Researcher: The target is a cell wall hydrolase from a Rhodospirillaceae bacterium.

Target sequence: MSVTSLIAGTLMLATSAEATLISNPDIFCLSHAIYWETRGVEAQGASMVGEVVLNRVEHEEFPNTVCDVVNQPWQFAASSAMGAPIIEPQAFDDSVRVAIDTYLSGDPDNDALFFINSSVGMPNWARTLQVVGRYGDHVFLTFRDQ

Starting binder: RRSPRRLRSLMLKIIVITVLPLLEFVRDMVVNGDGPLSEEEKEEYKKQFDSQIERFRRIKARFR

Co-folded model of the target and the binder:
Amino acid sequence: MSVTSLIAGTLMLATSAEATLISNPDIFCLSHAIYWETRGVEAQGASMVGEVVLNRVEHEEFPNTVCDVVNQPWQFAASSAMGAPIIEPQAFDDSVRVAIDTYLSGDPDNDALFFINSSVGMPNWARTLQVVGRYGDHVFLTFRDQ
Amino acid sequence: RRSPRRLRSLMLKIIVITVLPLLEFVRDMVVNGDGPLSEEEKEEYKKQFDSQIERFRRIKARFR
Repeated sequence: MSVTSLIAGTLMLATSAEATLISNPDIFCLSHAIYWETRGVEAQGASMVGEVVLNRVEHEEFPNTVCDVVNQPWQFAASSAMGAPIIEPQAFDDSVRVAIDTYLSGDPDNDALFFINSSVGMPNWARTLQVVGRYGDHVFLTFRDQ
Repeated sequence: RRSPRRLRSLMLKIIVITVLPLLEFVRDMVVNGDGPLSEEEKEEYKKQFDSQIERFRRIKARFR
């Protein structure tokens, strides 16, 4: 095997491996959920949106795939925006990075299942929930006592 | 006891931990080797490898 062939083969393998990560349906849908909710701004808020999606997949009250969770009507901006063009390619790239990081990290020490924008006030449905934390202008919540 | 989240990500983690050392090994061979490459060619390939290595190192750093 020539040196040039080894170089080309190795670089092509790395490119193929990265494409595999990005084309994974879970990472694809997670990236869109994060992008349309945060536009890739503020890593901890964006990460926590991703955590909500992944926590829902594990919870019996929600669908059990990432894409079904993200596409639930009225739950995430991505459900109505999924076919819309990505106007901010750098913000989307940042959201893909956050999605990969969140998806491949270990289990989180939180069980956030909901979030709200705190600037618009606490809706009545959220008053029965327990606050998990605040990140940026979002408040993250879960069910009380289970 | 299985975490579905860990199971979903296992194959992707294996891909990353396999590809990264291969990239590092081949880059080192190109840079330090007695191959037929000119110094200009070595530097150009080094840039390409360093770019890919940085991407995979960032991903791997999240595994903890």

Modeller: Every structure and binding outcome here is a computational prediction, not a measurement.

Researcher: Does Ile59Ala give the binder better affinity than our first reference, the starting design?

Modeller: No, predicted affinity is about equal, so the reference stays. In the binder's second helix, Ile59 rests against target Ile100, whereas alanine only grazes target Asp101 and Leu104. That hydrophobic contact seems dispensable in this design.

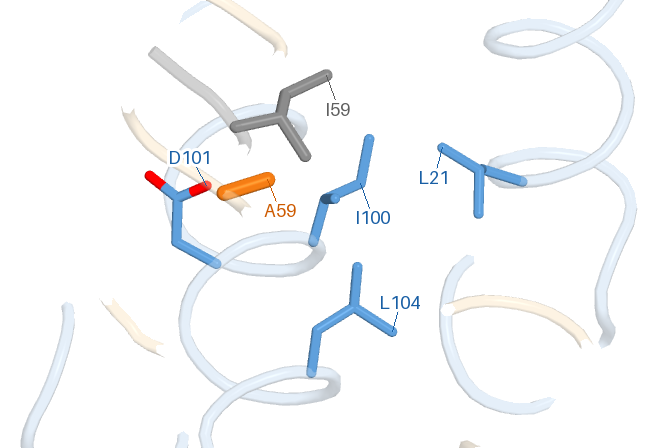
Ile59Ala beside target Ile100, Asp101 and Leu104, with the old side chain gray, the new one orange and target residues blue. Dashes in these pictures mark polar contacts in a single prediction; the text goes by what most predictions agree on, which may be fewer bonds.

Researcher: Ser3Glu, Leu37Met and Phe49Arg: good idea or bad idea?

Modeller: Bad idea; predicted binding drops sharply, with no reliable bound structure. Binder Ser3 skims target Asp107, Leu37 meets target Val3, and Phe49 covers target Ile7, Thr10 and Leu11. A charge on that largely hydrophobic patch is a plausible cause, though it is not tested alone.

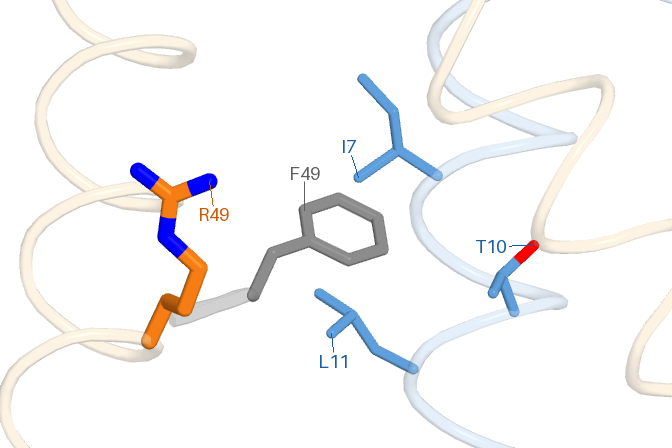
Phe49Arg laid onto the reference pose, by target Ile7, Thr10 and Leu11.

Researcher: Could you check whether Leu37Glu, Arg58Ala and Arg62Tyr make a stronger partner?

Modeller: No, a far weaker one is predicted, and its placement is uncertain. Removing binder Arg58 should ease repulsion from target Arg97. But tyrosine cannot replace Arg62's salt bridge to target Asp101, and glutamate puts charge in the binder loop that meets target Val3.

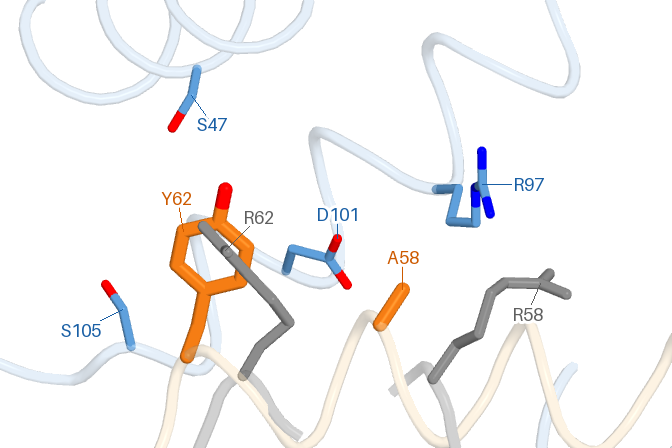
Arg62Tyr and Arg58Ala near target Arg97, Asp101 and Ser105.

Researcher: Do Leu23Gln, Leu37Arg and Arg55Lys improve affinity?

Modeller: No, predicted affinity is poorer. Binder Gln23 still meets target Ala14, and Lys55 keeps the salt bridge to target Glu18, but Arg37 only brushes target Val3 and Ile7. Binder Arg5 also loses its bonds to target Glu51 and Glu58. Polar side chains may suit the former leucine sites less well.

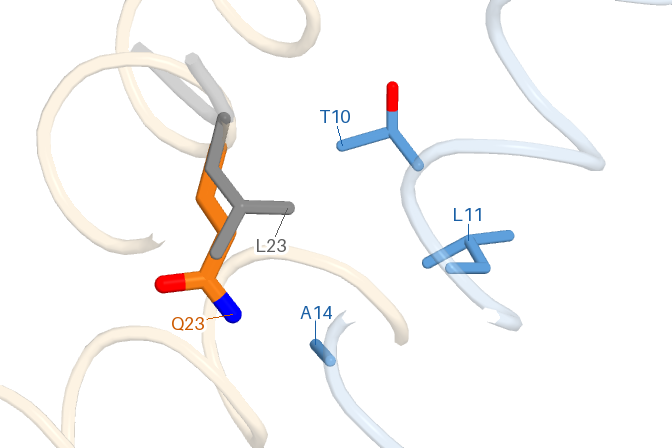
Leu23Gln beside target Thr10, Leu11 and Ala14.

Researcher: Are Leu23Asn, Val30Gly and Tyr45Leu a good idea?

Modeller: No, modelled binding falls steeply, and no dependable pose emerges. In the reference, binder Leu23 contacts target Ala14, while Val30 and Tyr45 both meet target Ile7. The smaller replacements probably leave this helix poorly covered, and glycine may loosen the binder's own helix.

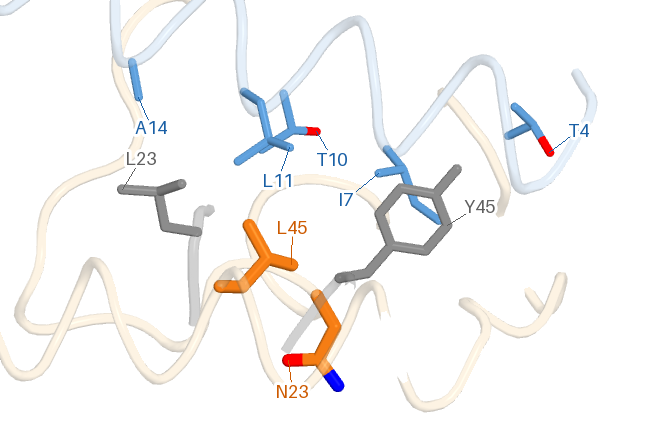
Leu23Asn and Tyr45Leu overlaid on the reference pose, near target Ile7 and Ala14.

Researcher: Would Ile15Leu, Val16Ala and Gln52Glu give the target a stronger partner?

Modeller: No, a much weaker one in the prediction, without a trustworthy pose. Binder Ile15 lies against target Ala17, Val16 grazes target Leu21, and Gln52 meets target Ala14. Glutamate at 52 might be repelled by target Glu18 nearby, though reshaping the first helix's surface could also matter.

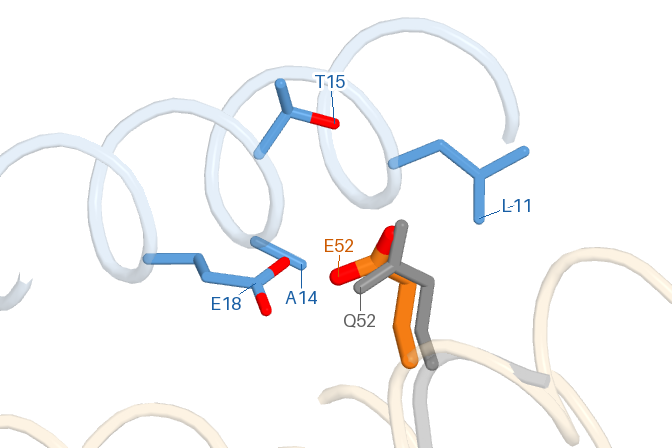
Gln52Glu placed on the reference pose, near target Ala14, Thr15 and Glu18.

Researcher: Is affinity better with Ser9Asp, Val16Lys and Met29Phe?

Modeller: No, it is predicted to be far poorer, and the binder finds no clear position. Binder Ser9 and Val16 lie by target Tyr103 and Leu21, where charges may be costly. A rigid ring also replaces flexible Met29 against target Leu6. Their effects cannot be separated.

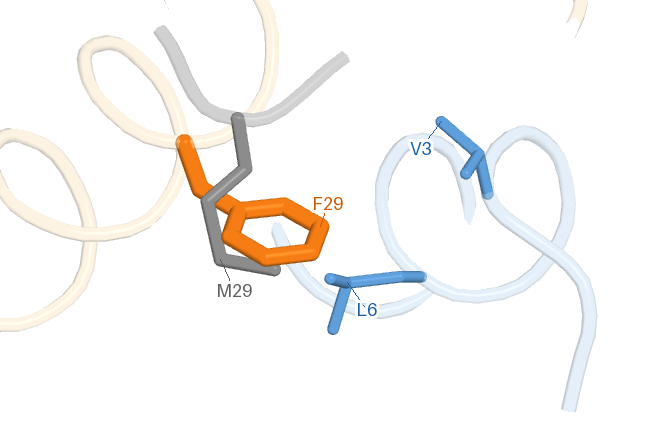
Met29Phe near target Val3 and Leu6.

Researcher: Pro4Gly, Leu23Asp and Val26Glu: good or bad for binding?

Modeller: Bad; computed binding drops heavily, with no convincing complex. Binder Pro4 touches target Glu58, Leu23 meets target Ala14, and Val26 covers target Leu6 and Thr10. Burying carboxylates against that uncharged helix would strip away their water with little compensation.

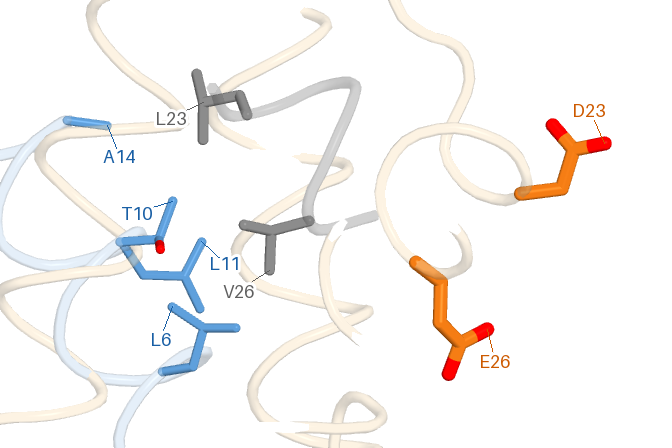
Leu23Asp and Val26Glu laid onto the reference pose, by target Leu6, Thr10 and Ala14.

Researcher: Could you check whether Pro4Arg, Lys13Met and Arg55Tyr make a stronger partner?

Modeller: No, a weaker one is predicted. Binder Arg4 loses proline's contact with target Glu58, and Met13 loses lysine's hydrogen bond to the backbone of target Leu104. Tyr55 lies against target Glu18 and Arg97 but cannot keep the salt bridge to Glu18. Each loss may contribute.

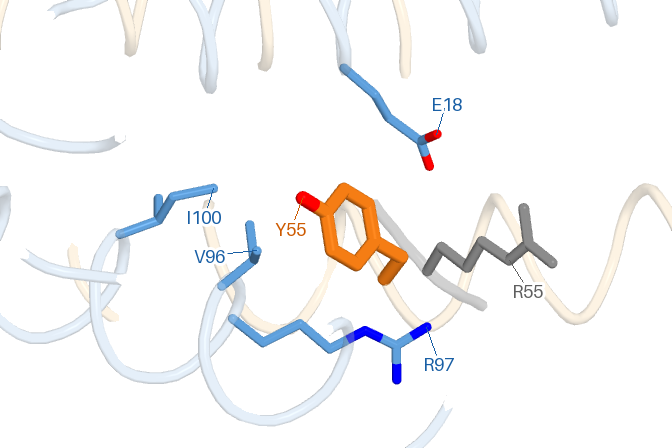
Arg55Tyr beside target Glu18 and Arg97.

Researcher: Do Pro4Val, Arg5Lys and Leu37His give better affinity?

Modeller: No, poorer predicted affinity. Binder His37 still meets target Val3, but Val4 has no lasting contact. Binder Arg5 contacts target Leu54 and Pro108, pairs with Glu51, and hydrogen-bonds with Glu58 and Thr102. Lysine merely skims Leu54, Val57 and Glu58, suggesting that positive charge alone cannot replace arginine's broad hydrogen-bonding tip.

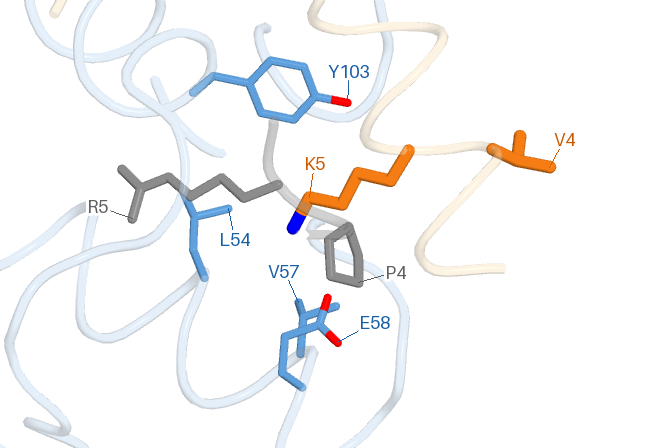
Arg5Lys and Pro4Val near target Leu54, Val57 and Glu58, with the old binder laid onto the new pose.

Researcher: Good idea or bad: Ile15Leu, Leu22Ala and Phe49Glu?

Modeller: Bad idea; predicted binding plunges, leaving the pose unresolved. Alanine shortens binder Leu22, which meets target Thr10, and glutamate replaces the ring over target Ile7 and Leu11. Lost hydrophobic packing is a likely reason, though the substitution at 15, by target Ala17, could contribute.

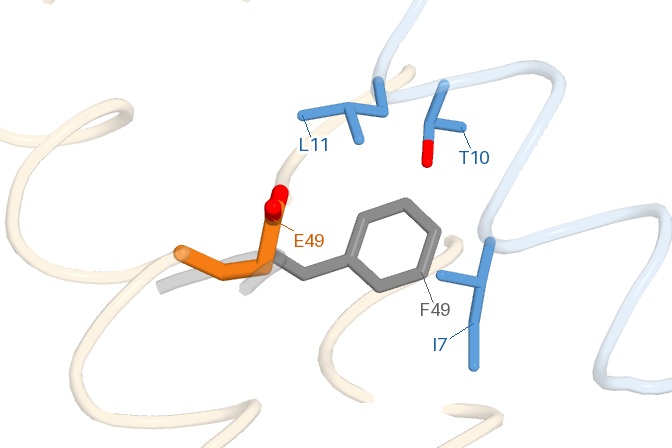
Phe49Glu near target Ile7, Thr10 and Leu11.

Researcher: Does the target get a stronger partner with Ser9Thr, Val19Thr and Gln52Lys?

Modeller: Yes, a stronger predicted partner, which becomes the reference. Binder Lys52 keeps glutamine's contact with target Ala14 and adds a hydrogen bond to Thr15 and a salt bridge to Glu18. Binder Thr19 still meets target Ala14, while position 9 shifts from target Tyr103 to Leu104. Charge pairing is an appealing explanation, but the credit belongs to the set.

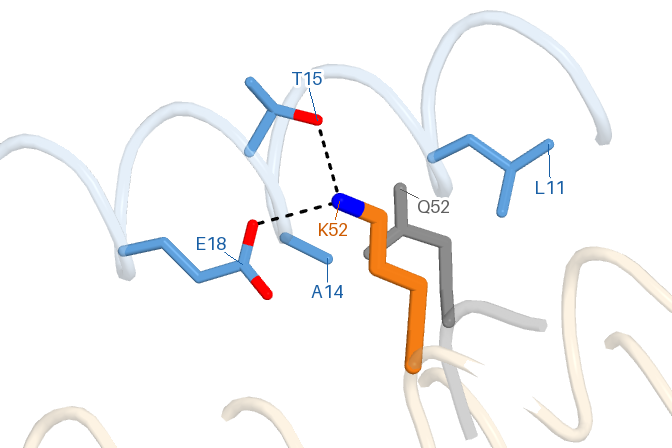
Gln52Lys beside target Ala14, Thr15 and Glu18.

Researcher: Do Arg1Gly, Leu12Asn and Phe49Leu improve affinity over this reference?

Modeller: No, modelled affinity is poorer. Binder Gly1 loses arginine's contact with target Asn64. Asn12 keeps target Leu21 but gives up Tyr103 and Leu104, and Leu49 keeps target Leu11 but gives up Ile7 and Thr10. Both hydrophobic patches seem to need fuller coverage.

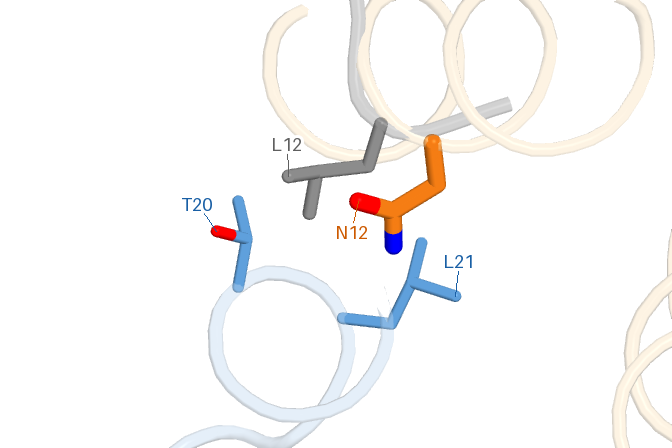
Leu12Asn near target Thr20 and Leu21, with the old binder overlaid on the new pose.

Researcher: Are Arg5Gly, Leu22Phe and Leu37Arg good or bad for binding?

Modeller: Bad; predicted binding drops. Binder Phe22 adds target Leu13 to its Thr10 contact, and Arg37 still meets target Val3. But glycine only grazes target Tyr103, where Arg5 lies against Leu54 and Tyr103 and hydrogen-bonds to the backbone of Tyr103 and Gly106. That loss may outweigh the added packing.

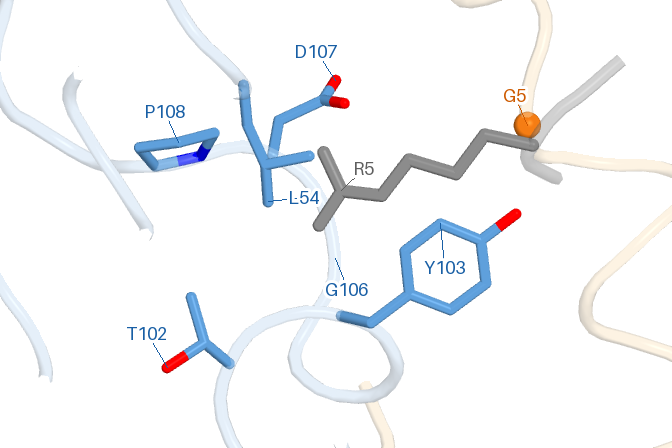
Arg5Gly near target Leu54, Tyr103 and Gly106.

Researcher: Could you check whether Arg8Phe, Gln48Arg and Arg64Met give a stronger partner?

Modeller: No, a far weaker one is predicted, with no credible pose. Binder Arg8 skims target Asn24, Asp26 and Tyr103, whose polar groups phenylalanine cannot satisfy. Position 48 brings charge to target Leu11, while binder Arg64 has no persistent contact to lose. The cause remains uncertain.

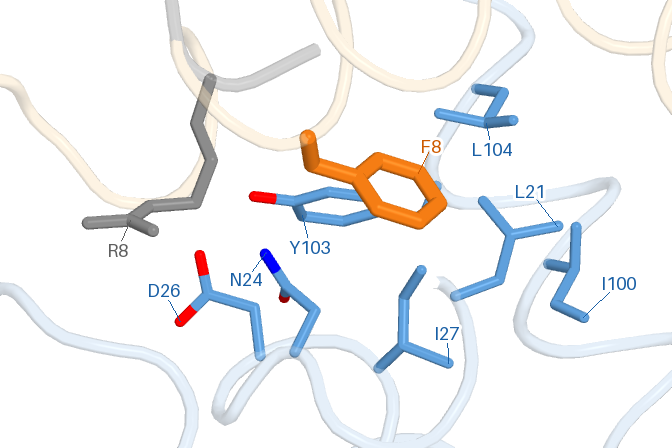
Arg8Phe set on the reference pose, near target Asn24, Asp26 and Tyr103.

Researcher: Does Arg8Asn alone give better affinity?

Modeller: Yes, better predicted affinity, and this becomes the reference. Where arginine only brushes target Asn24, Asp26 and Tyr103, asparagine hydrogen-bonds to each. Its short amide, both donor and acceptor, appears to fit this polar site. Binder Arg5 and Arg58 also gain salt bridges to target Asp107 and Asp101, respectively.

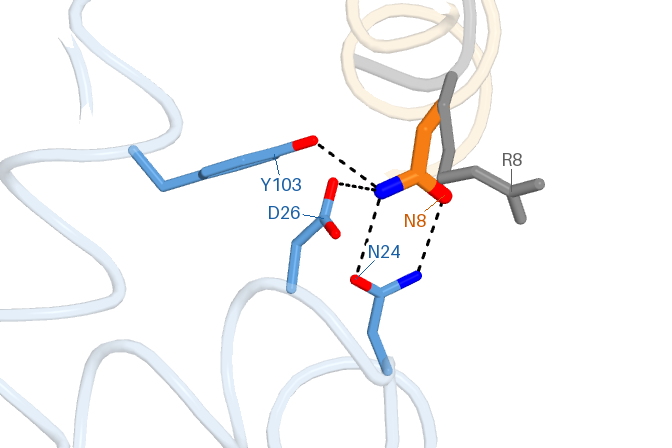
Arg8Asn beside target Asn24, Asp26 and Tyr103.

Researcher: Arg6Glu, Leu12Asn and Asp50Ala: good idea or bad?

Modeller: Bad idea; predicted binding falls a long way. Binder position 6, previously without steady contact, now puts negative charge near target Asp107. Asn12 loses leucine's contacts with target Asn24 and Tyr103, and neighbouring Asn8 loses its bond to Asn24. Position 50 stays out of contact. Repulsion and poorer packing may combine.

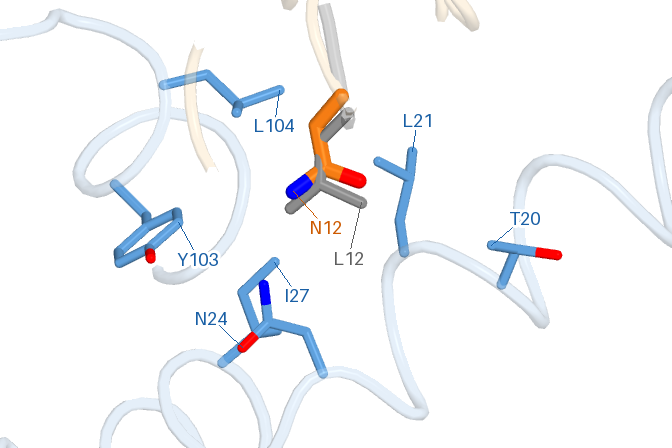
Leu12Asn near target Leu21, Asn24, Tyr103 and Leu104.

Researcher: Would Ile59Ala make a stronger partner than the current reference?

Modeller: No, a weaker one is predicted. Alanine only skims target Ile100 and Asp101, giving up isoleucine's packing on Ile100, and binder Arg62 loses its backbone hydrogen bond with target Ser105. This substitution is about neutral in the starting design, so its cost apparently depends on the rest of the binder.

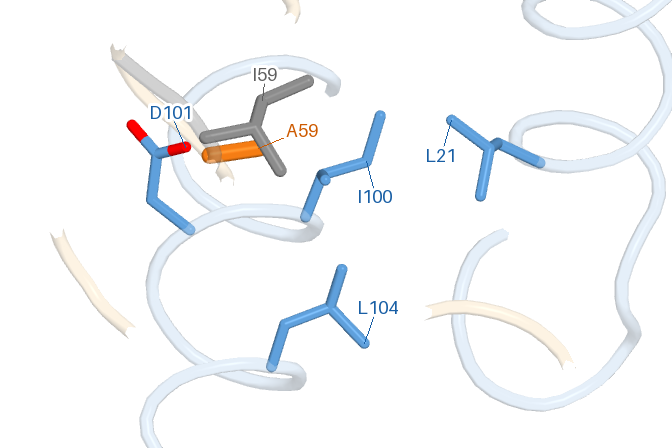
Ile59Ala near target Ile100, Asp101 and Leu104.

Researcher: Which design is best overall?

Modeller: The one carrying Arg8Asn, Ser9Thr, Val19Thr and Gln52Lys. It has a confidently modelled interface and is predicted to bind far better than the start.

Final binder: RRSPRRLNTLMLKIIVITTLPLLEFVRDMVVNGDGPLSEEEKEEYKKQFDSKIERFRRIKARFR

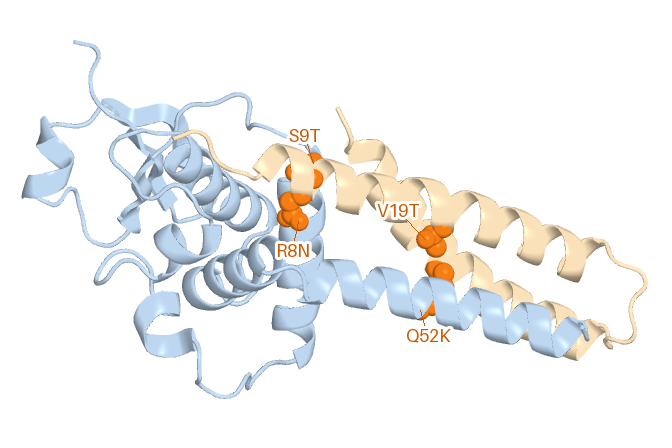
The final complex, with the target pale blue, the binder pale orange and side chains that differ from the start as orange spheres.

Researcher: What does this target want from a binder?

Modeller: The predictions favor hydrophobic coverage of the target's N-terminal helix, through binder Leu22, Leu23, Val26, Met29, Val30, Leu37, Tyr45 and Phe49. They also favor binder Leu12 against target Leu21, Tyr103 and Leu104, and Ile59 against target Ile100.

Around that packing, they favor matched polar groups: a short amide at binder position 8 for target Asn24, Asp26 and Tyr103, arginine at 5 near target Asp107, positive side chains at 52 and 55 for target Glu18, and arginines at 58 and 62 by target Asp101.

They generally disfavor shrinking or charging the hydrophobic contacts, and placing acids near target Glu18 or Asp107. Only positions 8 and 59 are changed alone, so the other preferences are inferred from contacts and combined substitutions.